User: This site on the acyl-CoA thioesterase from Polycladospora coralii poses a mixed chemical problem: its loops offer small nonpolar side chains and exposed backbone, flanked by positively charged arginines and lysines. How does a 91-residue minibinder suit both?

Target: MSITDRGYLFPIQKRVEHIDTDASGVVHFARYPSLMESAILENLDAHAMGLHALERVGLSLVVVEVQVKYFAPSHFLDCLSIEVKVKRVQAARFFIEGFVYRVEQDKANTLLASGIFTFAVTQLQEGTPCALPKSIRETLKECMNDACSK

Starting binder: SLEERFRRLGRRLVREVPEGEPEKLFERAAAEAEGMSESEKAMLIAEVIDGYEEIRGVPLSKAQQLRLIDRFDLSEFEREILLSLAEEADQ

Folding the sequences together gives this model.
């Protein structure tokens, strides 16, 4: 589905795999940031802000901070839905929220974890930080408006 | 990291100047930028804009951002990036 057709950022579906869990089948806490990051990068890629698109203009994307909150456990074979939202766009960085839900049968999904990811843009060759380019800021603001119109 | 250094510098500049004296902040930022490349100057301006909002709880106005930008000797390329940011401050 096209991002412009959906008007919003799209969720990613994942099933908990055995390697993600401890001996009791409970998902290790460090897995949640990885799940959220994957969903964020998929959405950025769909908006031509993925790693390949940025490399073509001499830029790179870096995560400079992640803050995660944990609400409930998940277990082997649980079905997860990871949702993303553009939280804030600044002059030097932007903030994306991730939300990991367990998909439930016959009731509302359960929020398992949420995170705020802070991204910066750097020059690919030297690794030096950059002010956010206009095109990146415009794209992110469109995603904010579409995701949260009203 | 270099990104963290710029972030800390921008925030330090904002904290060192009383809230009612934005021109003093702009003066100090420009002085701090002596010897920086065009890209580094733009980054410092961006970090001052971001740090001001984070510390003061309100953004610099478009007019204030334009005055900050005008304190720096910038390439046309970097200046256009920063002017587009200032335009967004008014919406």
């Amino acid at each position: 589905m096209s991002i412009t057709d959906r008007g919003y950022l799209f969720p990613i579906q994942k099933r908990v795999e055995h390697i993600d869990t401890d001996a009791s089948g409970v998902v290790h806490f460090a897995r949640y940031p990885s799940l959220m990051e994957s969903a964020i990068l998929e959405n950025l890629d769909a908006h031509a802000m993925g790693l390949h698109a940025l490399e073509r203009v001499g830029l790179s994307l870096v995560v400079v901070e992640v803050q995660v909150k944990y609400f409930a456990p998940s277990h082997f074979l649980d079905c997860l839905s990871i949702e993303v939202k553009v939280k804030r766009v600044q002059a030097a960085r932007f903030f994306i929220e991730g939300f990991v839900y367990r998909v439930e049968q016959d009731k509302a999904n359960t929020l398992l974890a949420s995170g705020i990811f802070t991204f910066a843009v750097t020059q690919l060759q030297e690794g030096t930080p950059c002010a956010l380019p206009k095109s990146i800021r415009e794209t992110l603001k469109e995603c904010m408006n579409d995701a949260c119109s009203k | 990291s270099l990104e963290e250094r710029f972030r800390r510098l921008g925030r330090r500049l904002v904290r060192e100047v009383p809230e009612g004296e934005p021109e003093k902040l702009f003066e100090r930022a420009a002085a701090e930028a002596e010897g920086m490349s065009e890209s580094e100057k733009a980054m410092l301006i961006a970090e001052v804009i971001d740090g001001y909002e984070e510390i003061r709880g309100v953004p610099l106005s478009k007019a204030q951002q334009l005055r900050l930008i005008d304190r720096f000797d910038l390439s046309e390329f970097e200046r256009e990036i920063l002017l587009s940011l200032a335009e967004e401050a008014d919406q």

Advisor: All structures and binding changes here are computed, not measured. The binder's first helix lies against target Pro129, its third meets the target's Gln90 to Ala92 loop and Arg93, and its fifth reaches target Lys134, Arg137 and Lys141. Substitutions are always in the binder, and the residues they contact are the target's. Each mutant is built on the running best and compared with it.

User: Binder Asp50 hydrogen-bonds to the Ala91 and Ala92 backbone and pairs with Arg93, while Glu54 hydrogen-bonds to Gln90. Is Asp50Asn with Glu54Arg bad news for binding?

Advisor: Yes, predicted binding suffers badly, and no reliable pose emerges. Removing two acids and adding a positive charge probably suits this arginine-rich patch poorly.

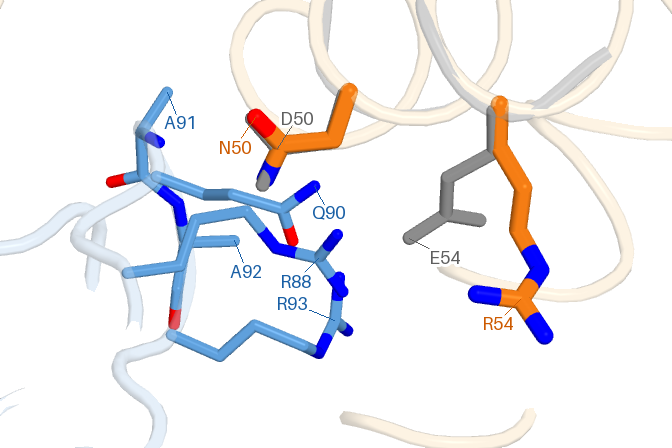
Asp50Asn and Glu54Arg, overlaid on the earlier pose near target Arg88 and Gln90 to Arg93, with old side chains gray, new ones orange and target residues blue. Only one of the repeated predictions is pictured each time, with dashes for its possible hydrogen bonds; the discussion ignores those that don't recur across predictions.

User: Binder Glu47 touches Ala92 and forms a salt bridge with Arg93. What happens to affinity with Glu47Thr plus Glu54Gln, at the Gln90 contact?

Advisor: Predicted affinity falls steeply, leaving the binder's placement uncertain. Lost negative charge is again a plausible cause, though neither substitution is isolated.

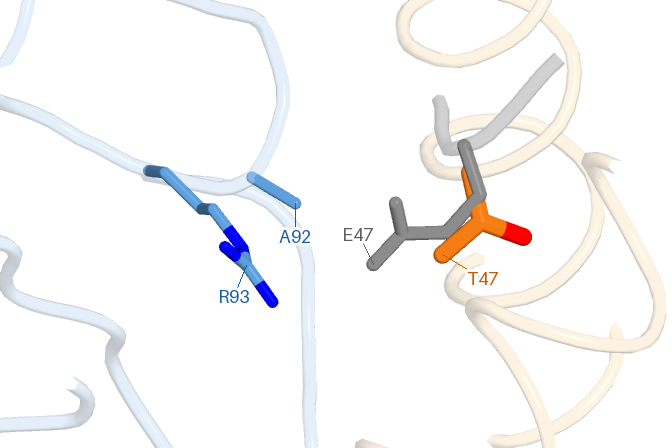
Glu47Thr beside target Ala92 and Arg93.

User: Binder Leu2 rests on Thr128 and Pro129, and Ser84 on Lys134. Does Leu2Thr with Ser84Trp improve or spoil binding?

Advisor: It is predicted to spoil it severely, with no trustworthy complex. Threonine offers less nonpolar surface and tryptophan may crowd its neighbours, so either could be responsible.

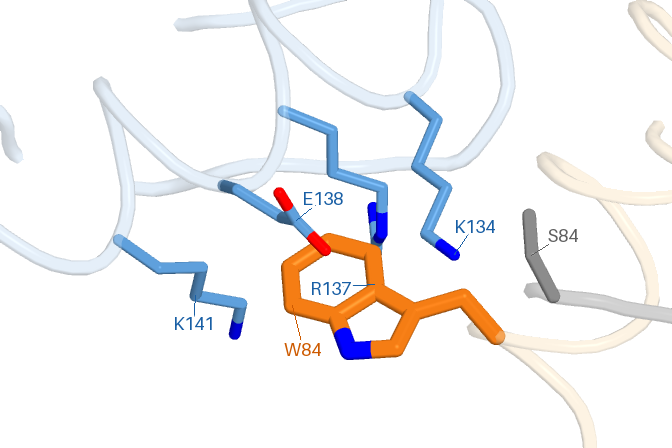
Ser84Trp near target Lys134, Arg137, Glu138 and Lys141.

User: Binder Arg7 lies against the like-charged Arg93, and Met43 touches Ala92, Pro129 and Cys130. Could Arg7Glu with Met43Asp weaken the interaction?

Advisor: Yes, it likely weakens it greatly, and no dependable pose results. Glu7 ought to suit Arg93, so the cost of burying Asp43 against a nonpolar patch is the likelier explanation.

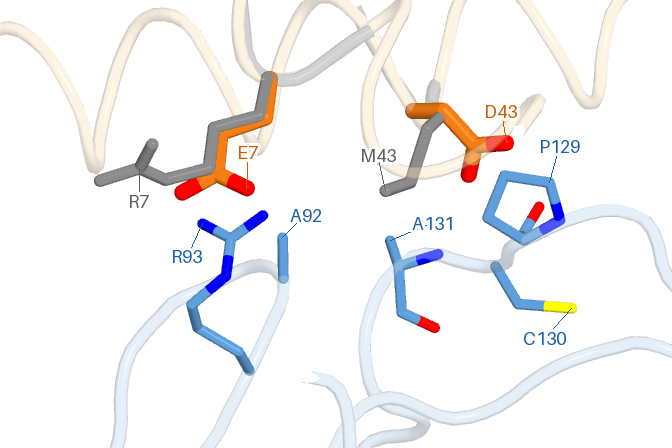
Met43Asp and Arg7Glu, overlaid on the earlier pose near target Ala92, Arg93 and Pro129 to Ala131.

User: Binder Glu3 touches Val64 and Pro129 and pairs with Arg93. Rate Glu3Val as positive, negative or null for affinity.

Advisor: Positive, by prediction, so it becomes the running best. Val3 gives up the salt bridge but keeps both nonpolar contacts and adds Ala120. These surroundings apparently prefer a hydrocarbon side chain to a charge.

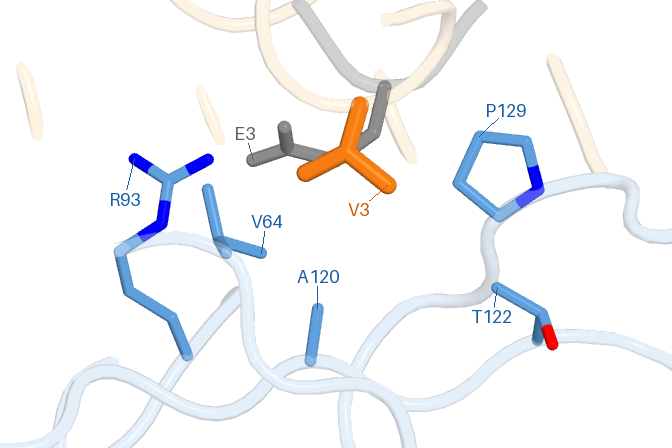
Glu3Val among target Val64, Arg93, Ala120, Thr122 and Pro129.

User: Take binder Arg7, against Arg93, and Met43, on Ala92, Pro129 and Cys130. Would Arg7Tyr with Met43Ala bind better or worse than the running best?

Advisor: Better, in the model, and both carry forward. Tyr7 lies against Arg93 without charge repulsion, while Ala43 still touches Pro129 and Cys130 and may let the helix settle closer. This mutant cannot divide the credit.

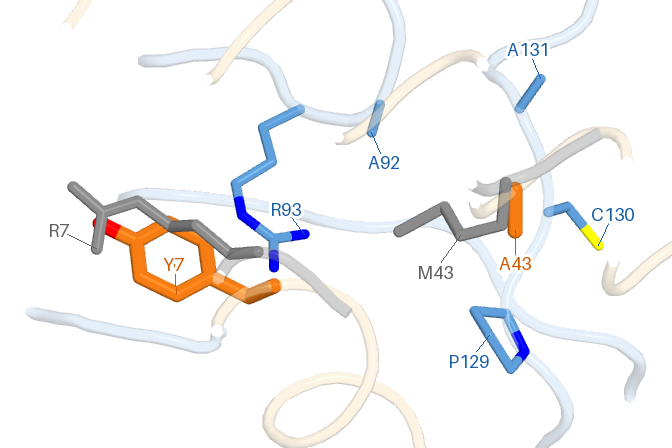
Met43Ala and Arg7Tyr near target Ala92, Arg93 and Pro129 to Ala131.

User: Binder Leu2 sits by Thr128 and Pro129, and Glu54 now has no consistent partner. Is Leu2Met with Glu54Asp bad news?

Advisor: No, good news: predicted binding rises, and both are kept. Met2 touches Thr128 and Pro129, while Asp54 pairs with Arg88 and hydrogen-bonds to Gln90. The shorter acid may be better placed, although methionine could also contribute.

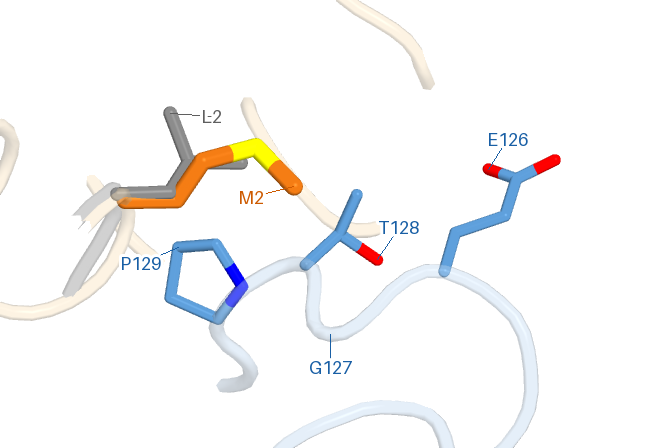
Leu2Met beside target Glu126 to Pro129.

User: Binder Asp50 touches Gln90 and bonds to the Ala91 and Ala92 backbone. Ser84 touches Lys134 and hydrogen-bonds to Arg137. What does Asp50Glu with Ser84Asp do to affinity?

Advisor: Computed affinity falls. Glu50 pairs with Arg93, but its backbone bonds shift to Ala92 and Arg93, and binder Ala46 loses Ala91. Asp84 still touches Lys134 and bonds to Arg137 through its own backbone. The longer acid at 50 may displace the helix, though it is not tested alone.

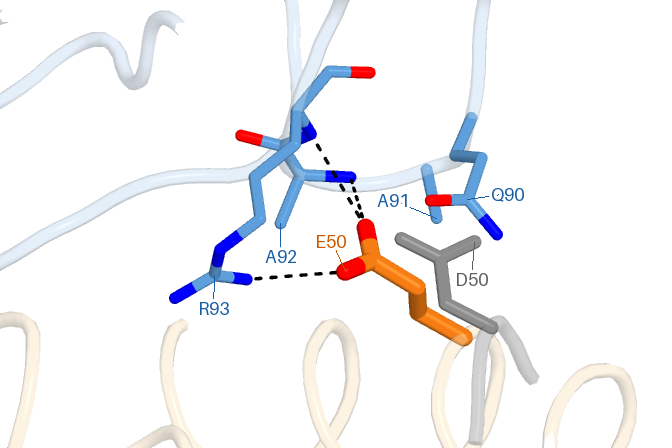
Asp50Glu along target Gln90 to Arg93.

User: Binder Glu47 still touches Ala92 and pairs with Arg93. Does Glu47Lys tend to improve or spoil binding?

Advisor: It is expected to spoil it badly. Lys47 keeps the Ala92 contact but loses the salt bridge, and a new hydrogen bond from binder Tyr7 to Arg93 does not compensate. Reversing the charge beside that arginine is the probable cause.

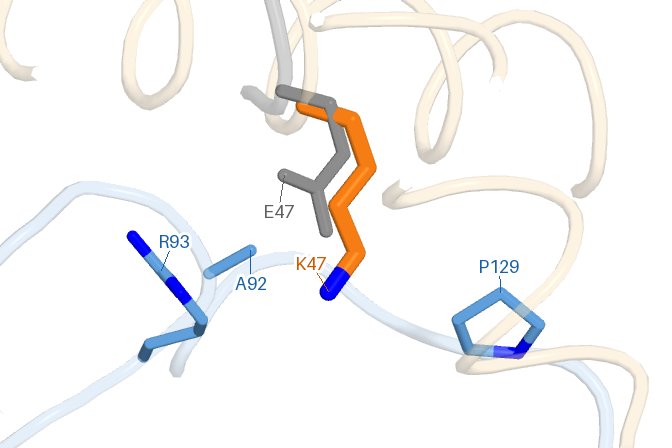
Glu47Lys near target Ala92, Arg93 and Pro129.

User: Binder Ser39 hydrogen-bonds to the Pro129 backbone. Could Ser39Leu weaken the interaction?

Advisor: Unlikely; predicted binding stays similar, and serine is retained. Leu39 trades the hydrogen bond for contact with Gln123, so either the exchange is even or neither contact matters much.

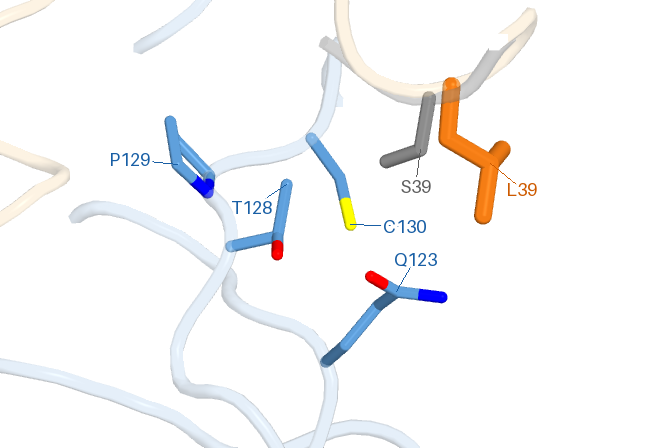
Ser39Leu near target Gln123 and Thr128 to Cys130.

User: Binder Ala46 nestles against Ala91, Ala92 and Ala131. How would you rate Ala46Val?

Advisor: Most likely positive for affinity, and it joins the running best. Val46 meets the same three alanines, presumably filling the space between them more fully. Binder Ile49 also gains contact with Ala91, although Ser39 loses its hydrogen bond.

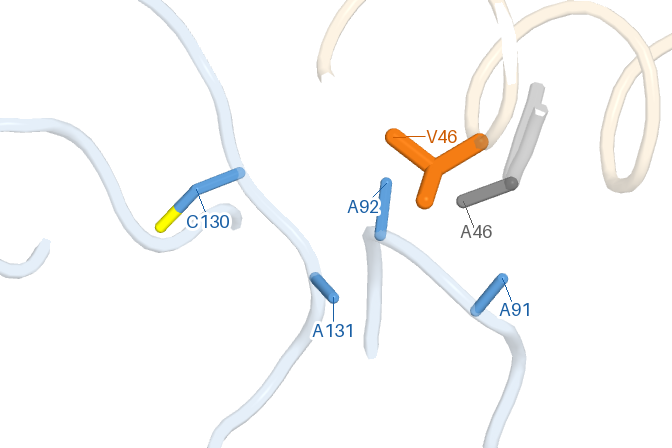
Ala46Val among target Ala91, Ala92, Cys130 and Ala131.

User: Binder Ile49 touches Ala91, and Leu85 touches Ala91 and Arg137. Would Ile49Leu with Leu85Asp bind better or worse?

Advisor: Far worse than the running best, by prediction. Leu49 keeps its contact, but Asp85 only grazes Ala131, Leu132 and Arg137. Losing leucine's nonpolar cover over Ala91 seems the likelier culprit, and the acid forms no salt bridge in return.

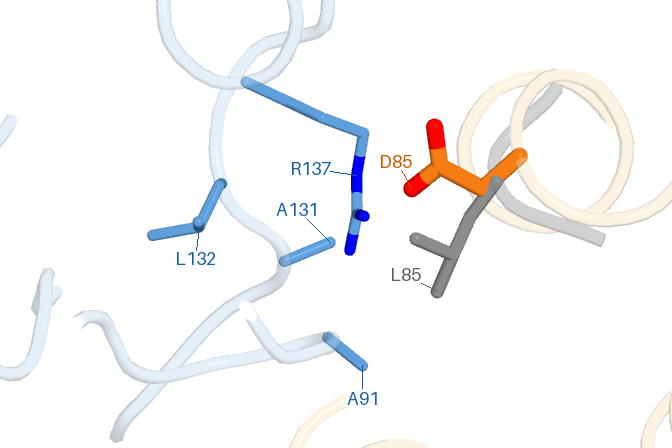
Leu85Asp near target Ala91, Ala131, Leu132 and Arg137.

User: Binder Ala43 now touches only Pro129. Is Ala43Met, restoring the original residue, bad news?

Advisor: Yes, modelled binding suffers. Met43 adds Cys130, but binder Val46 loses Ala92 and Ile49 loses Ala91. Its bulk may hold the helix off the loop, which suggests that a small residue fits better in this design.

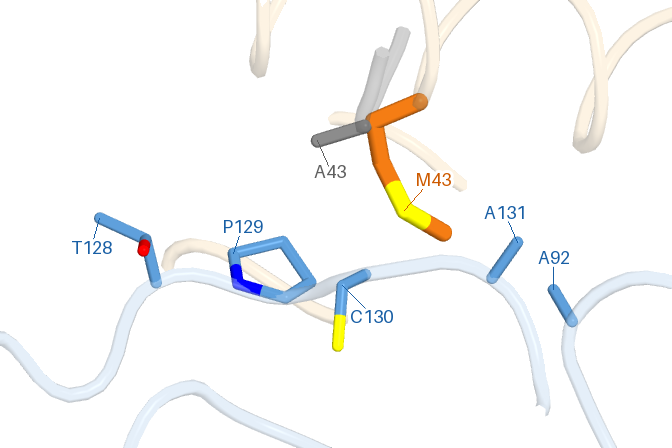
Ala43Met near target Ala92 and Thr128 to Ala131.

User: Binder Glu47 pairs with Arg93, while Asp54 engages Arg88 and Gln90. What happens to affinity with Glu47Lys plus Asp54Gln?

Advisor: It drops sharply in the prediction, with no credible pose. Neither position can now form its salt bridge, but Lys47 alone was already very damaging, so the share due to Gln54 is unknown.

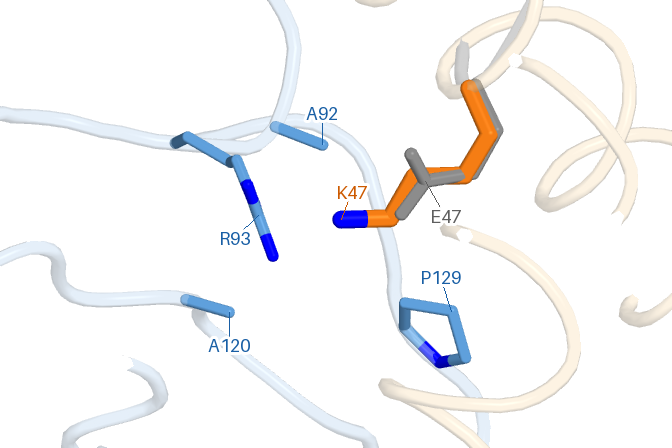
Glu47Lys near target Ala92, Arg93, Ala120 and Pro129.

User: Binder Val46 contacts Ala91, Ala92 and Ala131, while Ser84 just brushes Lys134 and Arg137. Does Val46Ile with Ser84Arg improve or spoil binding?

Advisor: It seems to do neither in the model, so the running best stands. Ile46 adds Cys130 as binder Ile49 loses Ala91, and Arg84 only skims Arg137. Both may be tolerated, or their effects may cancel.

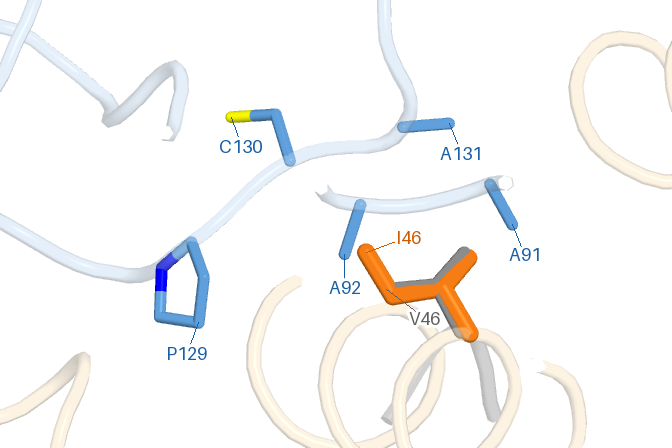
Val46Ile among target Ala91, Ala92 and Pro129 to Ala131.

User: Binder Ala43 touches Pro129, and Glu88 forms salt bridges with Arg137 and Lys141. Could Ala43Val with Glu88Met weaken the interaction?

Advisor: Yes, it is predicted to weaken it greatly. Met88 touches Arg137 and Glu138 but cannot make the salt bridges. Val43 adds Cys130 while binder Ile49 loses Ala91, as happened with Met43. Lost charge and added bulk could both contribute.

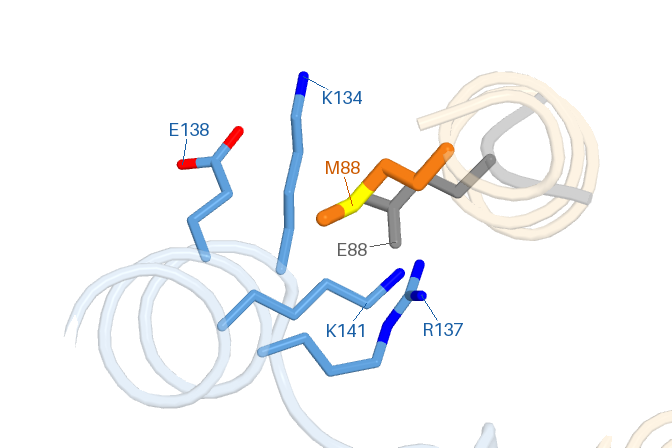
Glu88Met near target Lys134, Arg137, Glu138 and Lys141.

User: Which design comes out best overall?

Advisor: The one carrying Leu2Met, Glu3Val, Arg7Tyr, Met43Ala, Ala46Val and Glu54Asp. It is predicted to bind far better than the start, with a confidently modelled interface.

Final binder: SMVERFYRLGRRLVREVPEGEPEKLFERAAAEAEGMSESEKAALIVEVIDGYEDIRGVPLSKAQQLRLIDRFDLSEFEREILLSLAEEADQ

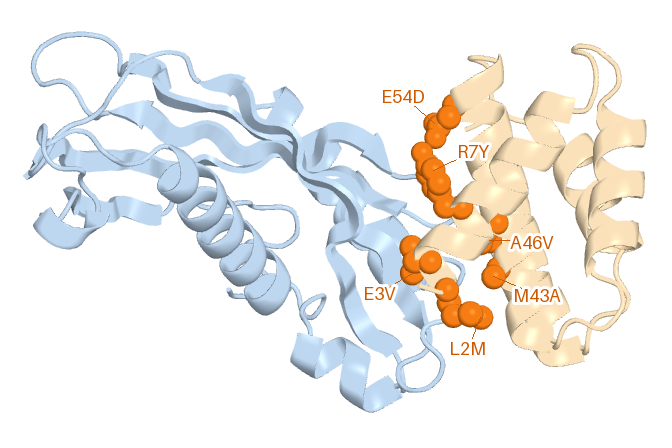
The whole final complex, with the target pale blue, the binder pale orange and side chains that differ from the start as orange spheres.

User: So what does this target want from a binder?

Advisor: The predictions favor a closely fitted nonpolar centre bordered by acids. Around the target's Pro129 loop, that means binder Met2, Val3 and Phe6, with a small Ala43. Binder Val46 fits among the target's Ala91, Ala92 and Ala131, while Ile49 and Leu85 cover Ala91.

Among the binder's acids, Glu47 facing target Arg93 has the clearest support, with uncharged Tyr7 alongside. The predictions also favor Asp50 on the target's Ala91 and Ala92 backbone, Asp54 by target Arg88 and Gln90, and Glu88 by target Arg137 and Lys141, though that evidence comes from paired substitutions.

They argue against a positive charge at binder position 47, bulk at 43, and probably neutralizing the bordering acids or putting acids on the nonpolar patches at 43 and 85. Close fit appears to matter more here than simply touching additional target residues.